Researcher: The target is a bacterial ferredoxin: MHIPKIRRHIFLCADQTEPKCSQKKASLESWNFLKKRLDELGLAGEGGVYRTKANCLRICQQGPVAVVYPEGVWYRGCTPEILERIIQEHLIGGVPVEEFVITTNPLSVI

The starting minibinder is: DNRPLIIFPEQILINIIDSESGNLEIDPGGRKILIHYEKKGDYIYFYRVSDPDADEDPNFDYEKDSDYKIRVPVKDATPESLAEAINYLISLN

The two are predicted to dock like this:
């Protein structure tokens, strides 16, 4: 099966050193799932989906929180189950997982 | 640099300005890049580290053992200047 190349970047809030919107262990489980799953699907690498872990995205809602570029879609509750939906529906399919969207905010700075 | 510049959420860059230290683990596919940042005196220091597990080692010496180091004066720190600094570090061989 051929999976089209998709150039997107997902940022996940994980590995917090302070009490925040999610448990450090749970957020690291989500981060490790994301990396492994993108690799398994052949989406990592040149022309694919970049992934970045950041210690804080400064949104203290039901975490882990993620944002996907270029659309600037922010997600709450990014457990492995929800990340799988984001991968399939948004990163591959191009359609945001609306149920878990916090906001859409295109980044124009930098 | 031939690699696409990374566009960071402004919230990440603002957090760097407001924090004493932290890490970014950037994985453009197949290879992890760890950027450690910390505020020391009037500067924010950025370290690029090839060992992606360095942030798990409390004894890791960023001054001695990082691949690259740069600094940005706190008075000049903006989302734009920090994004430029981080992308510069990522671009080095």
């Amino acid at each position: 099966m051929h999976i089209p190349k998709i150039r997107r970047h997902i940022f996940l809030c994980a590995d917090q050193t302070e009490p925040k919107c999610s448990q450090k262990k749970a957020s690291l489980e989500s981060w490790n799932f994301l990396k492994k799953r993108l690799d398994e699907l052949g989406l990592a690498g040149e022309g694919g989906v970049y992934r970045t872990k950041a210690n804080c995205l400064r949104i203290c809602q039901q975490g882990p929180v993620a944002v996907v570029y270029p659309e600037g879609v922010w997600y709450r509750g990014c457990t492995p189950e929800i990340l799988e939906r984001i991968i399939q529906e948004h990163l591959i399919g191009g359609v945001p997982v609306e149920e878990f969207v916090i906001t859409t905010n295109p980044l124009s700075v930098i | 640099d031939n690699r696409p510049l990374i566009i960071f959420p402004e919230q990440i860059l603002i957090n760097i300005i407001d924090s004493e230290s932290g890490n970014l683990e950037i994985d453009p596919g197949g290879r992890k890049i760890l950027i450690h940042y910390e505020k020391k005196g009037d500067y924010i220091y950025f370290y690029r580290v090839s060992d992606p597990d360095a942030d798990e080692d409390p004894n890791f010496d960023y001054e001695k053992d990082s691949d690259y180091k740069i600094r940005v004066p706190v008075k000049d720190a903006t989302p734009e200047s920090l994004a430029e600094a981080i992308n510069y570090l990522i671009s080095l061989n």

Modeller: All structures and binding outcomes here are computed predictions, not measurements.

Researcher: What does the binder change I7V do?

Modeller: Ile7, in a binder loop, rests against target Tyr69 and Leu107. Predicted affinity is about the same with valine, so the start remains the running best. The shorter side chain keeps only Leu107, while binder Ile14 gains contact with target Arg58.

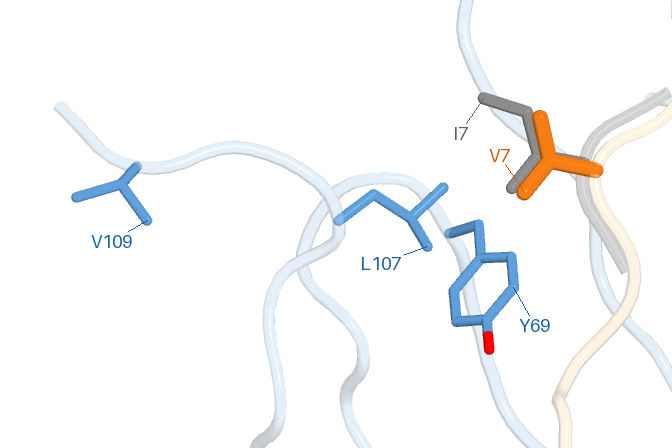
I7V near target Tyr69, Leu107 and Val109, with the old side chain gray, the new one orange and target residues blue. In every panel, a dashed line is a polar contact in that particular model; the description keeps to bonds found in a majority of the models.

Researcher: What about G22A/L24V?

Modeller: In the binder's first strand, Gly22 grazes target Asn55 and Leu24 lies against target Ala54. The pair brings a large predicted loss and is dropped. The binder cannot be placed reliably on the target, so contacts cannot tell us which change is responsible.

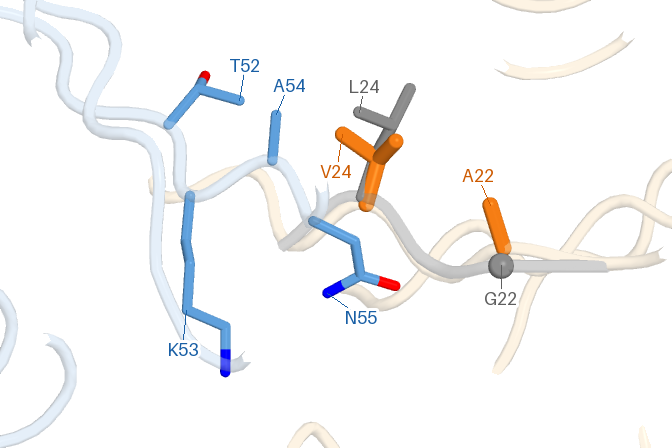
G22A/L24V laid onto the earlier design's pose, with target Thr52, Lys53, Ala54 and Asn55.

Researcher: And P9D?

Modeller: Pro9, just before the binder's first helix, nestles among target Phe11, Val67, Tyr69 and Trp74. Predicted affinity falls sharply, and no reliable binding position emerges. Burying a charge in this hydrophobic patch is probably costly, as may be losing proline's rigidity.

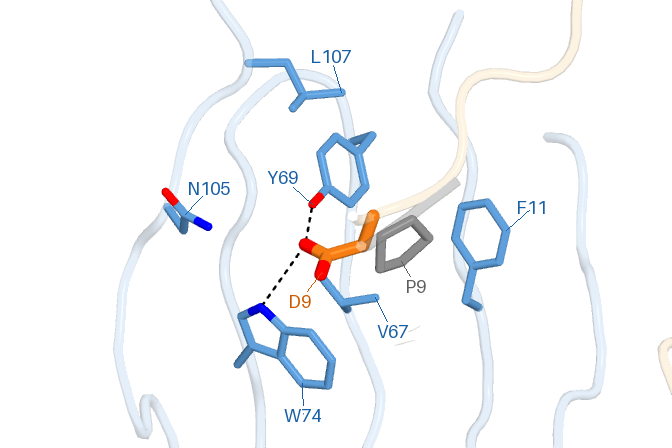
P9D with target Phe11, Val67, Tyr69 and Trp74.

Researcher: How does E10I fare?

Modeller: Glu10, in that helix, has no consistent target partner. Predicted affinity is essentially unchanged, and the change is not kept. Ile10 only brushes target Tyr69. Binder Ile6 gains target Tyr50, and binder Gln11 gains target Leu57 and Arg58, without evident benefit.

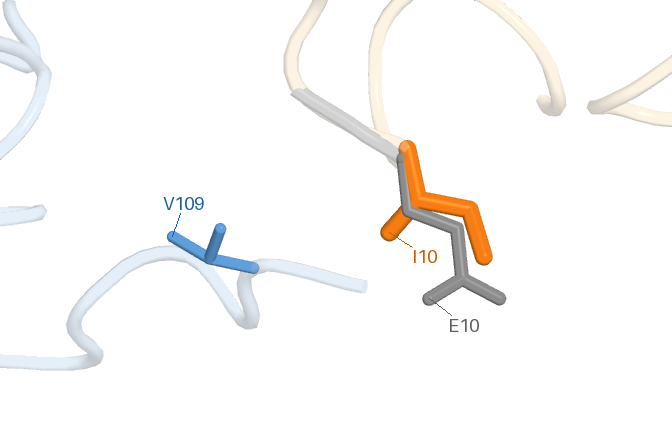
E10I with target Val109.

Researcher: What happens with I6Y/I26E?

Modeller: Binder loop residue Ile6 contacts target His9, while strand residue Ile26 skims target Arg51 and Thr52. Predicted affinity falls. Tyr6 lies against target Ile6 and Tyr50 instead, and Glu26 against Thr52. Binder Asp18 loses its salt bridge to target Arg58, and binder Asp27 its backbone hydrogen bond to Arg51. These losses may explain the result, but neither change is isolated.

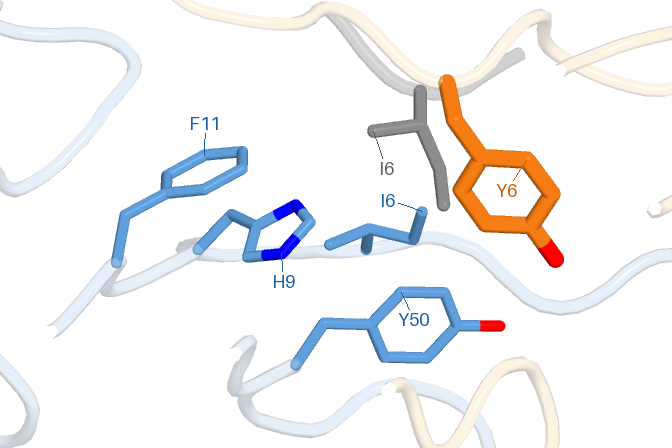
I6Y with target Ile6, His9, Phe11 and Tyr50.

Researcher: And P28A?

Modeller: Pro28, in the binder's first strand, sits against target Tyr50. Predicted affinity rises, making this the running best. Ala28 keeps that contact, and binder Gly30 gains a backbone hydrogen bond to target Ala44, although binder Asp27 now lies near the similarly charged target Asp39. Removing the proline ring may let the backbone settle more comfortably.

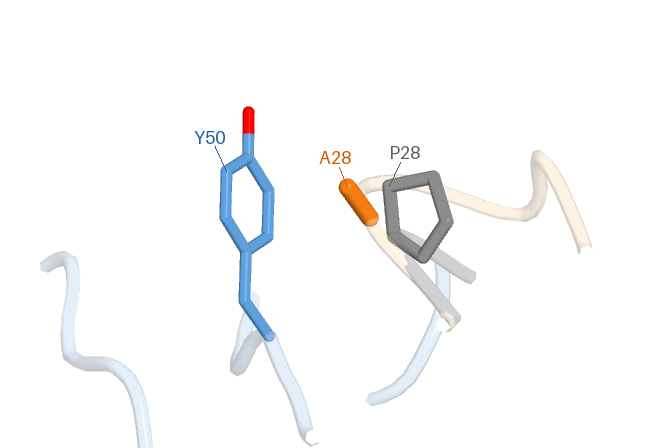
P28A with target Tyr50.

Researcher: What does I14L do?

Modeller: Ile14, in the binder's first helix, leans on target Arg58. There is a predicted gain, so I14L joins P28A in the running best. Leu14 keeps the contact and adds a backbone hydrogen bond to Arg58, while binder Gln11 reaches target Leu57. Leucine generally suits helices better than isoleucine, which may help position this segment.

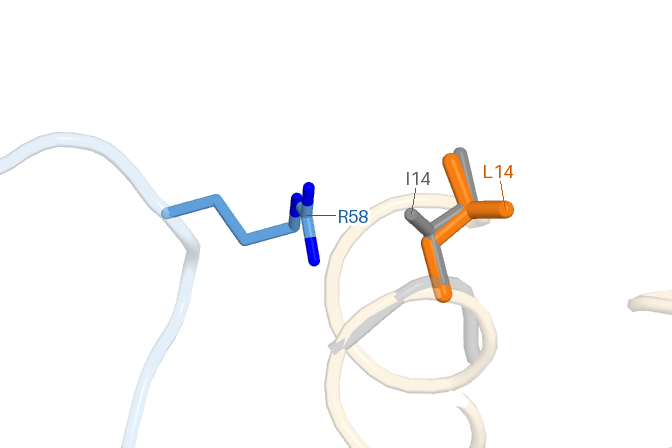
I14L with target Arg58.

Researcher: How about P4F/A28P?

Modeller: Binder Pro4, in a loop, and Ala28 both touch target Tyr50. Predicted affinity falls steeply. Phe4 finds no lasting contact, Pro28 still meets Tyr50, and binder Lys32 trades one positive neighbour, target Arg51, for another, Lys35. Undoing P28A probably contributes, but the share due to P4F is unknown.

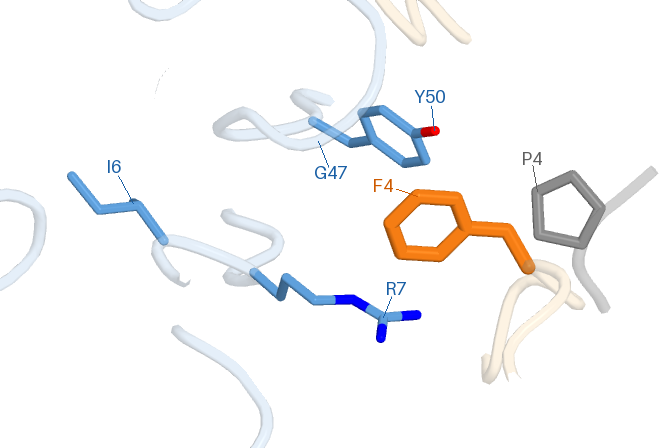
P4F with target Ile6, Arg7, Gly47 and Tyr50.

Researcher: And L24F?

Modeller: Binder Leu24 now rests on target Thr52 and Ala54. The predicted loss is large. Phe24 touches both, and binder Asn23 gains a backbone-to-backbone hydrogen bond with target Asn55, but binder Gln11 loses target Leu57. The contacts do not clearly explain so large a loss; perhaps the bulky ring shifts the neighbouring helix.

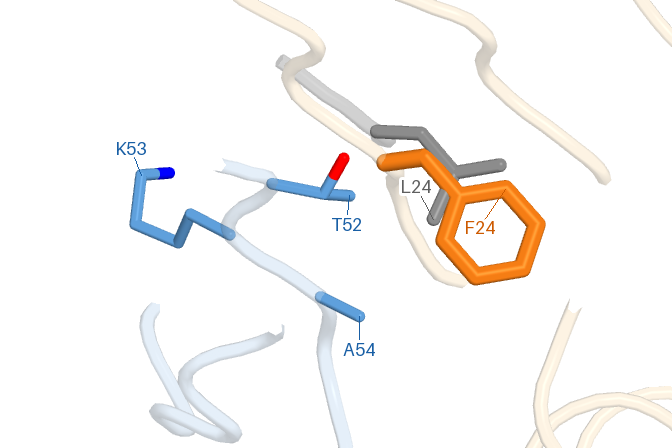
L24F with target Thr52, Lys53 and Ala54.

Researcher: What comes of I7V/D65Q?

Modeller: Binder Ile7 contacts target Tyr69 and Leu107, while Asp65, in another binder loop, has no regular partner on the target. Predicted affinity rises, and both changes enter the running best. Val7 keeps both contacts and adds target Ile6, and binder Leu5 meets target Pro4. Gln65 gains no stable contact. I7V alone was neutral in the starting design, so the gain could reflect D65Q, the combination or the altered background.

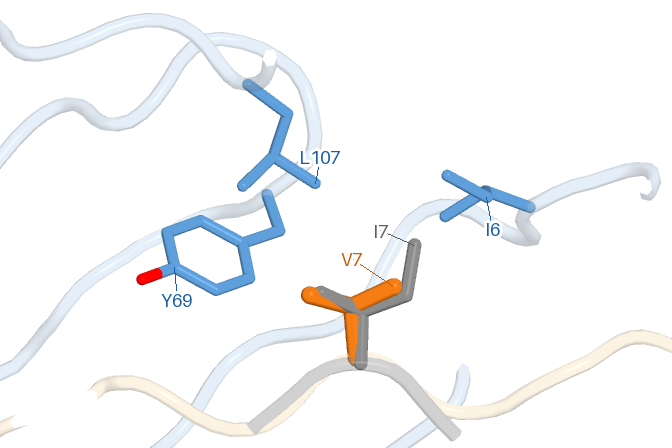
I7V with target Ile6, Tyr69 and Leu107.

Researcher: What about Q11G?

Modeller: Gln11, in the binder's first helix, lies against target Leu57, Arg58 and Trp74. Glycine brings a large predicted loss. It only grazes target Cys56, Leu57 and Arg58. Binder Leu5 also loses target Pro4 and a backbone hydrogen bond to target Lys5, and binder Val7 loses target Tyr69. Removing the side chain probably costs both packing and helix stability.

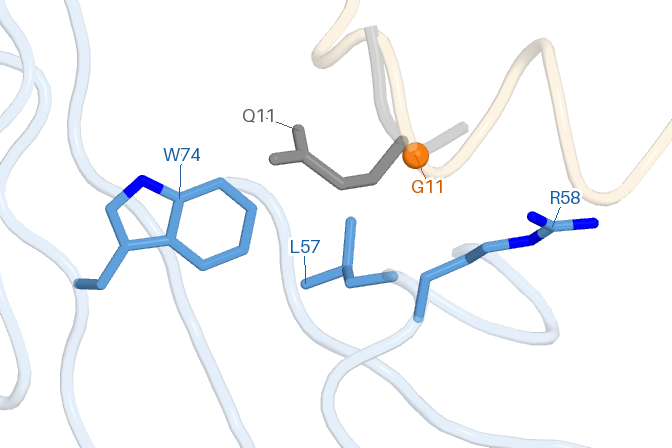
Q11G with target Leu57, Arg58 and Trp74.

Researcher: And K32E?

Modeller: Lys32, in the binder's second strand, sits near target Arg51, which is also positive. Predicted affinity falls. Glu32 does form a salt bridge with Arg51, but binder Leu5 loses target Pro4. Arg51 already pairs with binder Asp27, so another acidic partner may add little while crowding negative charges together.

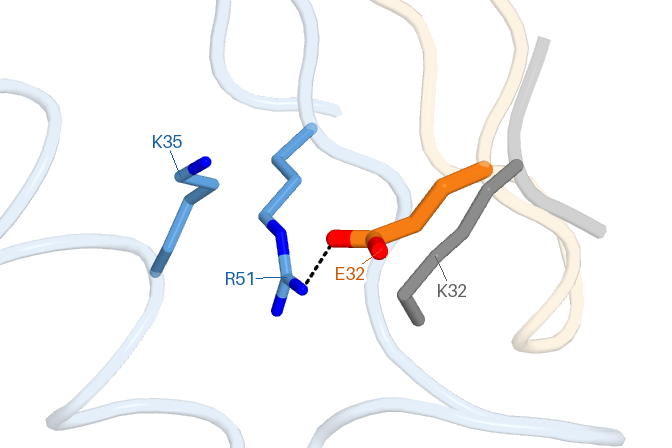
K32E with target Lys35 and Arg51.

Researcher: How does V49S fare?

Modeller: Val49, in the binder's third strand, makes no persistent target contact. Predicted affinity falls sharply. Ser49 makes none either, yet binder Pro4 loses target Tyr50, and binder Leu5 loses target Pro4 and Lys5. Valine favors strands and hydrophobic packing, so it may support the fold that presents this loop.

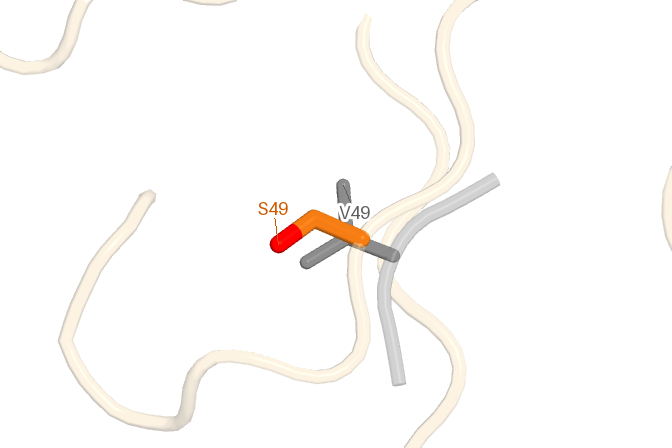
V49S, with no target residue close enough to be drawn.

Researcher: What does I26V do?

Modeller: Ile26, in the binder's first strand, presses on target Thr52. The result is a predicted loss. Val26 only skims target Arg51 and Thr52, and binder Leu24 loses Thr52 too. Isoleucine's extra carbon seems to help keep this stretch snug.

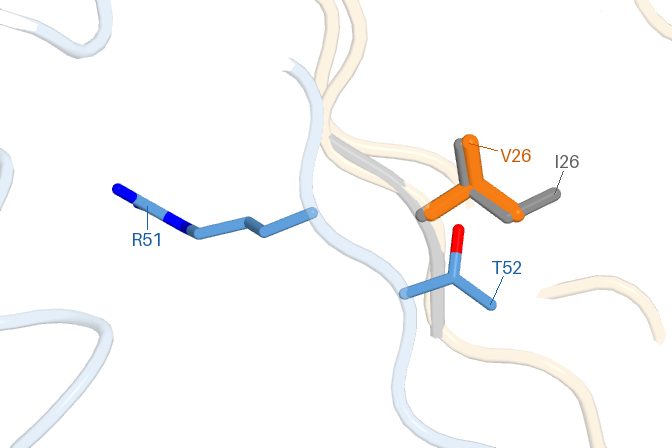
I26V with target Arg51 and Thr52.

Researcher: And L24F on the present running best?

Modeller: Binder Leu24 still contacts target Thr52 and Ala54. Again, predicted affinity falls steeply. Phe24 keeps only Ala54, binder Glu25 loses its hydrogen bond to target Trp31, and binder Leu5 loses target Pro4 and Lys5. The same outcome in two backgrounds suggests the ring fits poorly here.

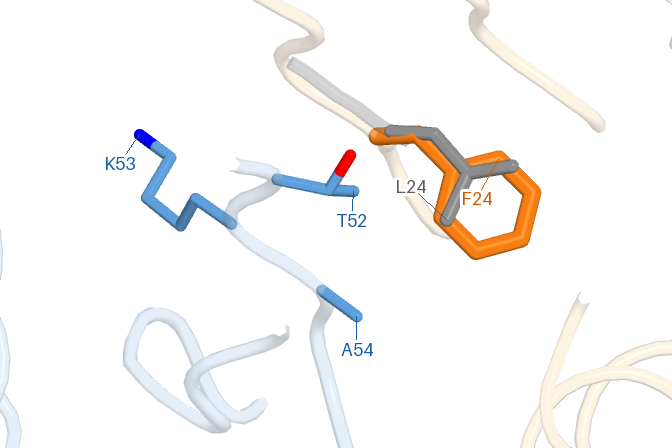
L24F with target Thr52, Lys53 and Ala54.

Researcher: What happens with Q11M?

Modeller: Binder Gln11 spans target Leu57, Arg58 and Trp74. A large predicted loss follows. Met11 keeps Arg58 and Trp74 but not Leu57. Binder Leu5 loses target Pro4 and Lys5, and binder Ile6 loses target Tyr50. Taken with Q11G, this suggests that glutamine's shape or polar tip matters as well as its length.

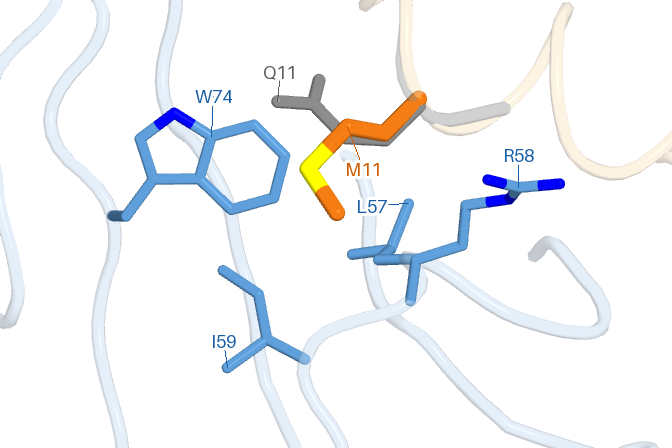
Q11M with target Leu57, Arg58, Ile59 and Trp74.

Researcher: And P9S?

Modeller: Binder Pro9 now touches target Phe11, Leu57, Val67, Tyr69 and Trp74. Predicted affinity falls a long way. Ser9 retains only Tyr69, which binder Val7 loses, and binder Leu5 parts from target Pro4 and Lys5. Since neutral serine is costly like aspartate, charge is unlikely to be the whole explanation. The patch probably favors proline's rigid, nonpolar ring.

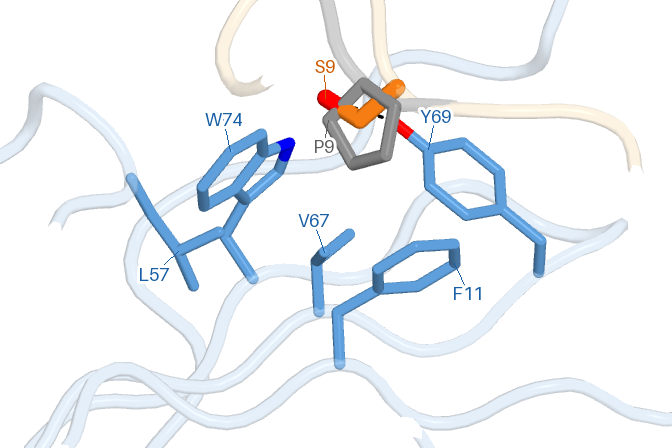
P9S with target Phe11, Leu57, Val67, Tyr69 and Trp74.

Researcher: Which design is best overall?

Modeller: The one carrying I7V/I14L/P28A/D65Q, with a large predicted gain over the start: DNRPLIVFPEQILLNIIDSESGNLEIDAGGRKILIHYEKKGDYIYFYRVSDPDADEDPNFDYEKQSDYKIRVPVKDATPESLAEAINYLISLN

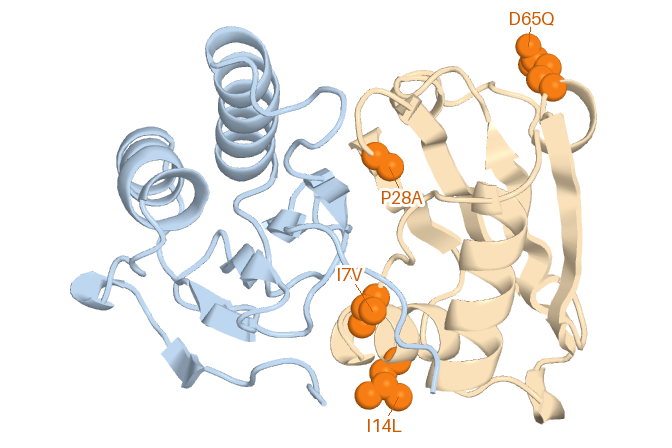
The final complex, with the target pale blue, the binder pale orange and side chains that differ from the start as orange spheres.

Researcher: What does this target want from a binder?

Modeller: The predictions favor nonpolar side chains on the target patch around Phe11, Leu57, Val67, Tyr69 and Trp74. Binder Pro9 is central, supported by Val7, Phe8 and Ile12. In the binder's first helix, they favor glutamine at 11 and leucine at 14, which join Asn15 and the acidic Asp18 around target Arg58.

They also favor a binder strand paired with the target's backbone. Binder Glu25 and Asp27 hydrogen-bond to the backbone of target Lys53 and Arg51, and their acidic side chains form salt bridges with those residues, though neither position is varied here. Along that strand, leucine is preferred at 24, isoleucine at 26 and alanine over proline at 28.

In the binder, the predictions argue against small polar residues at 9, glycine or methionine at 11, and phenylalanine at 24. They also favor keeping Val49, despite its lack of target contact, and Lys32, even though glutamate there offers an extra salt bridge.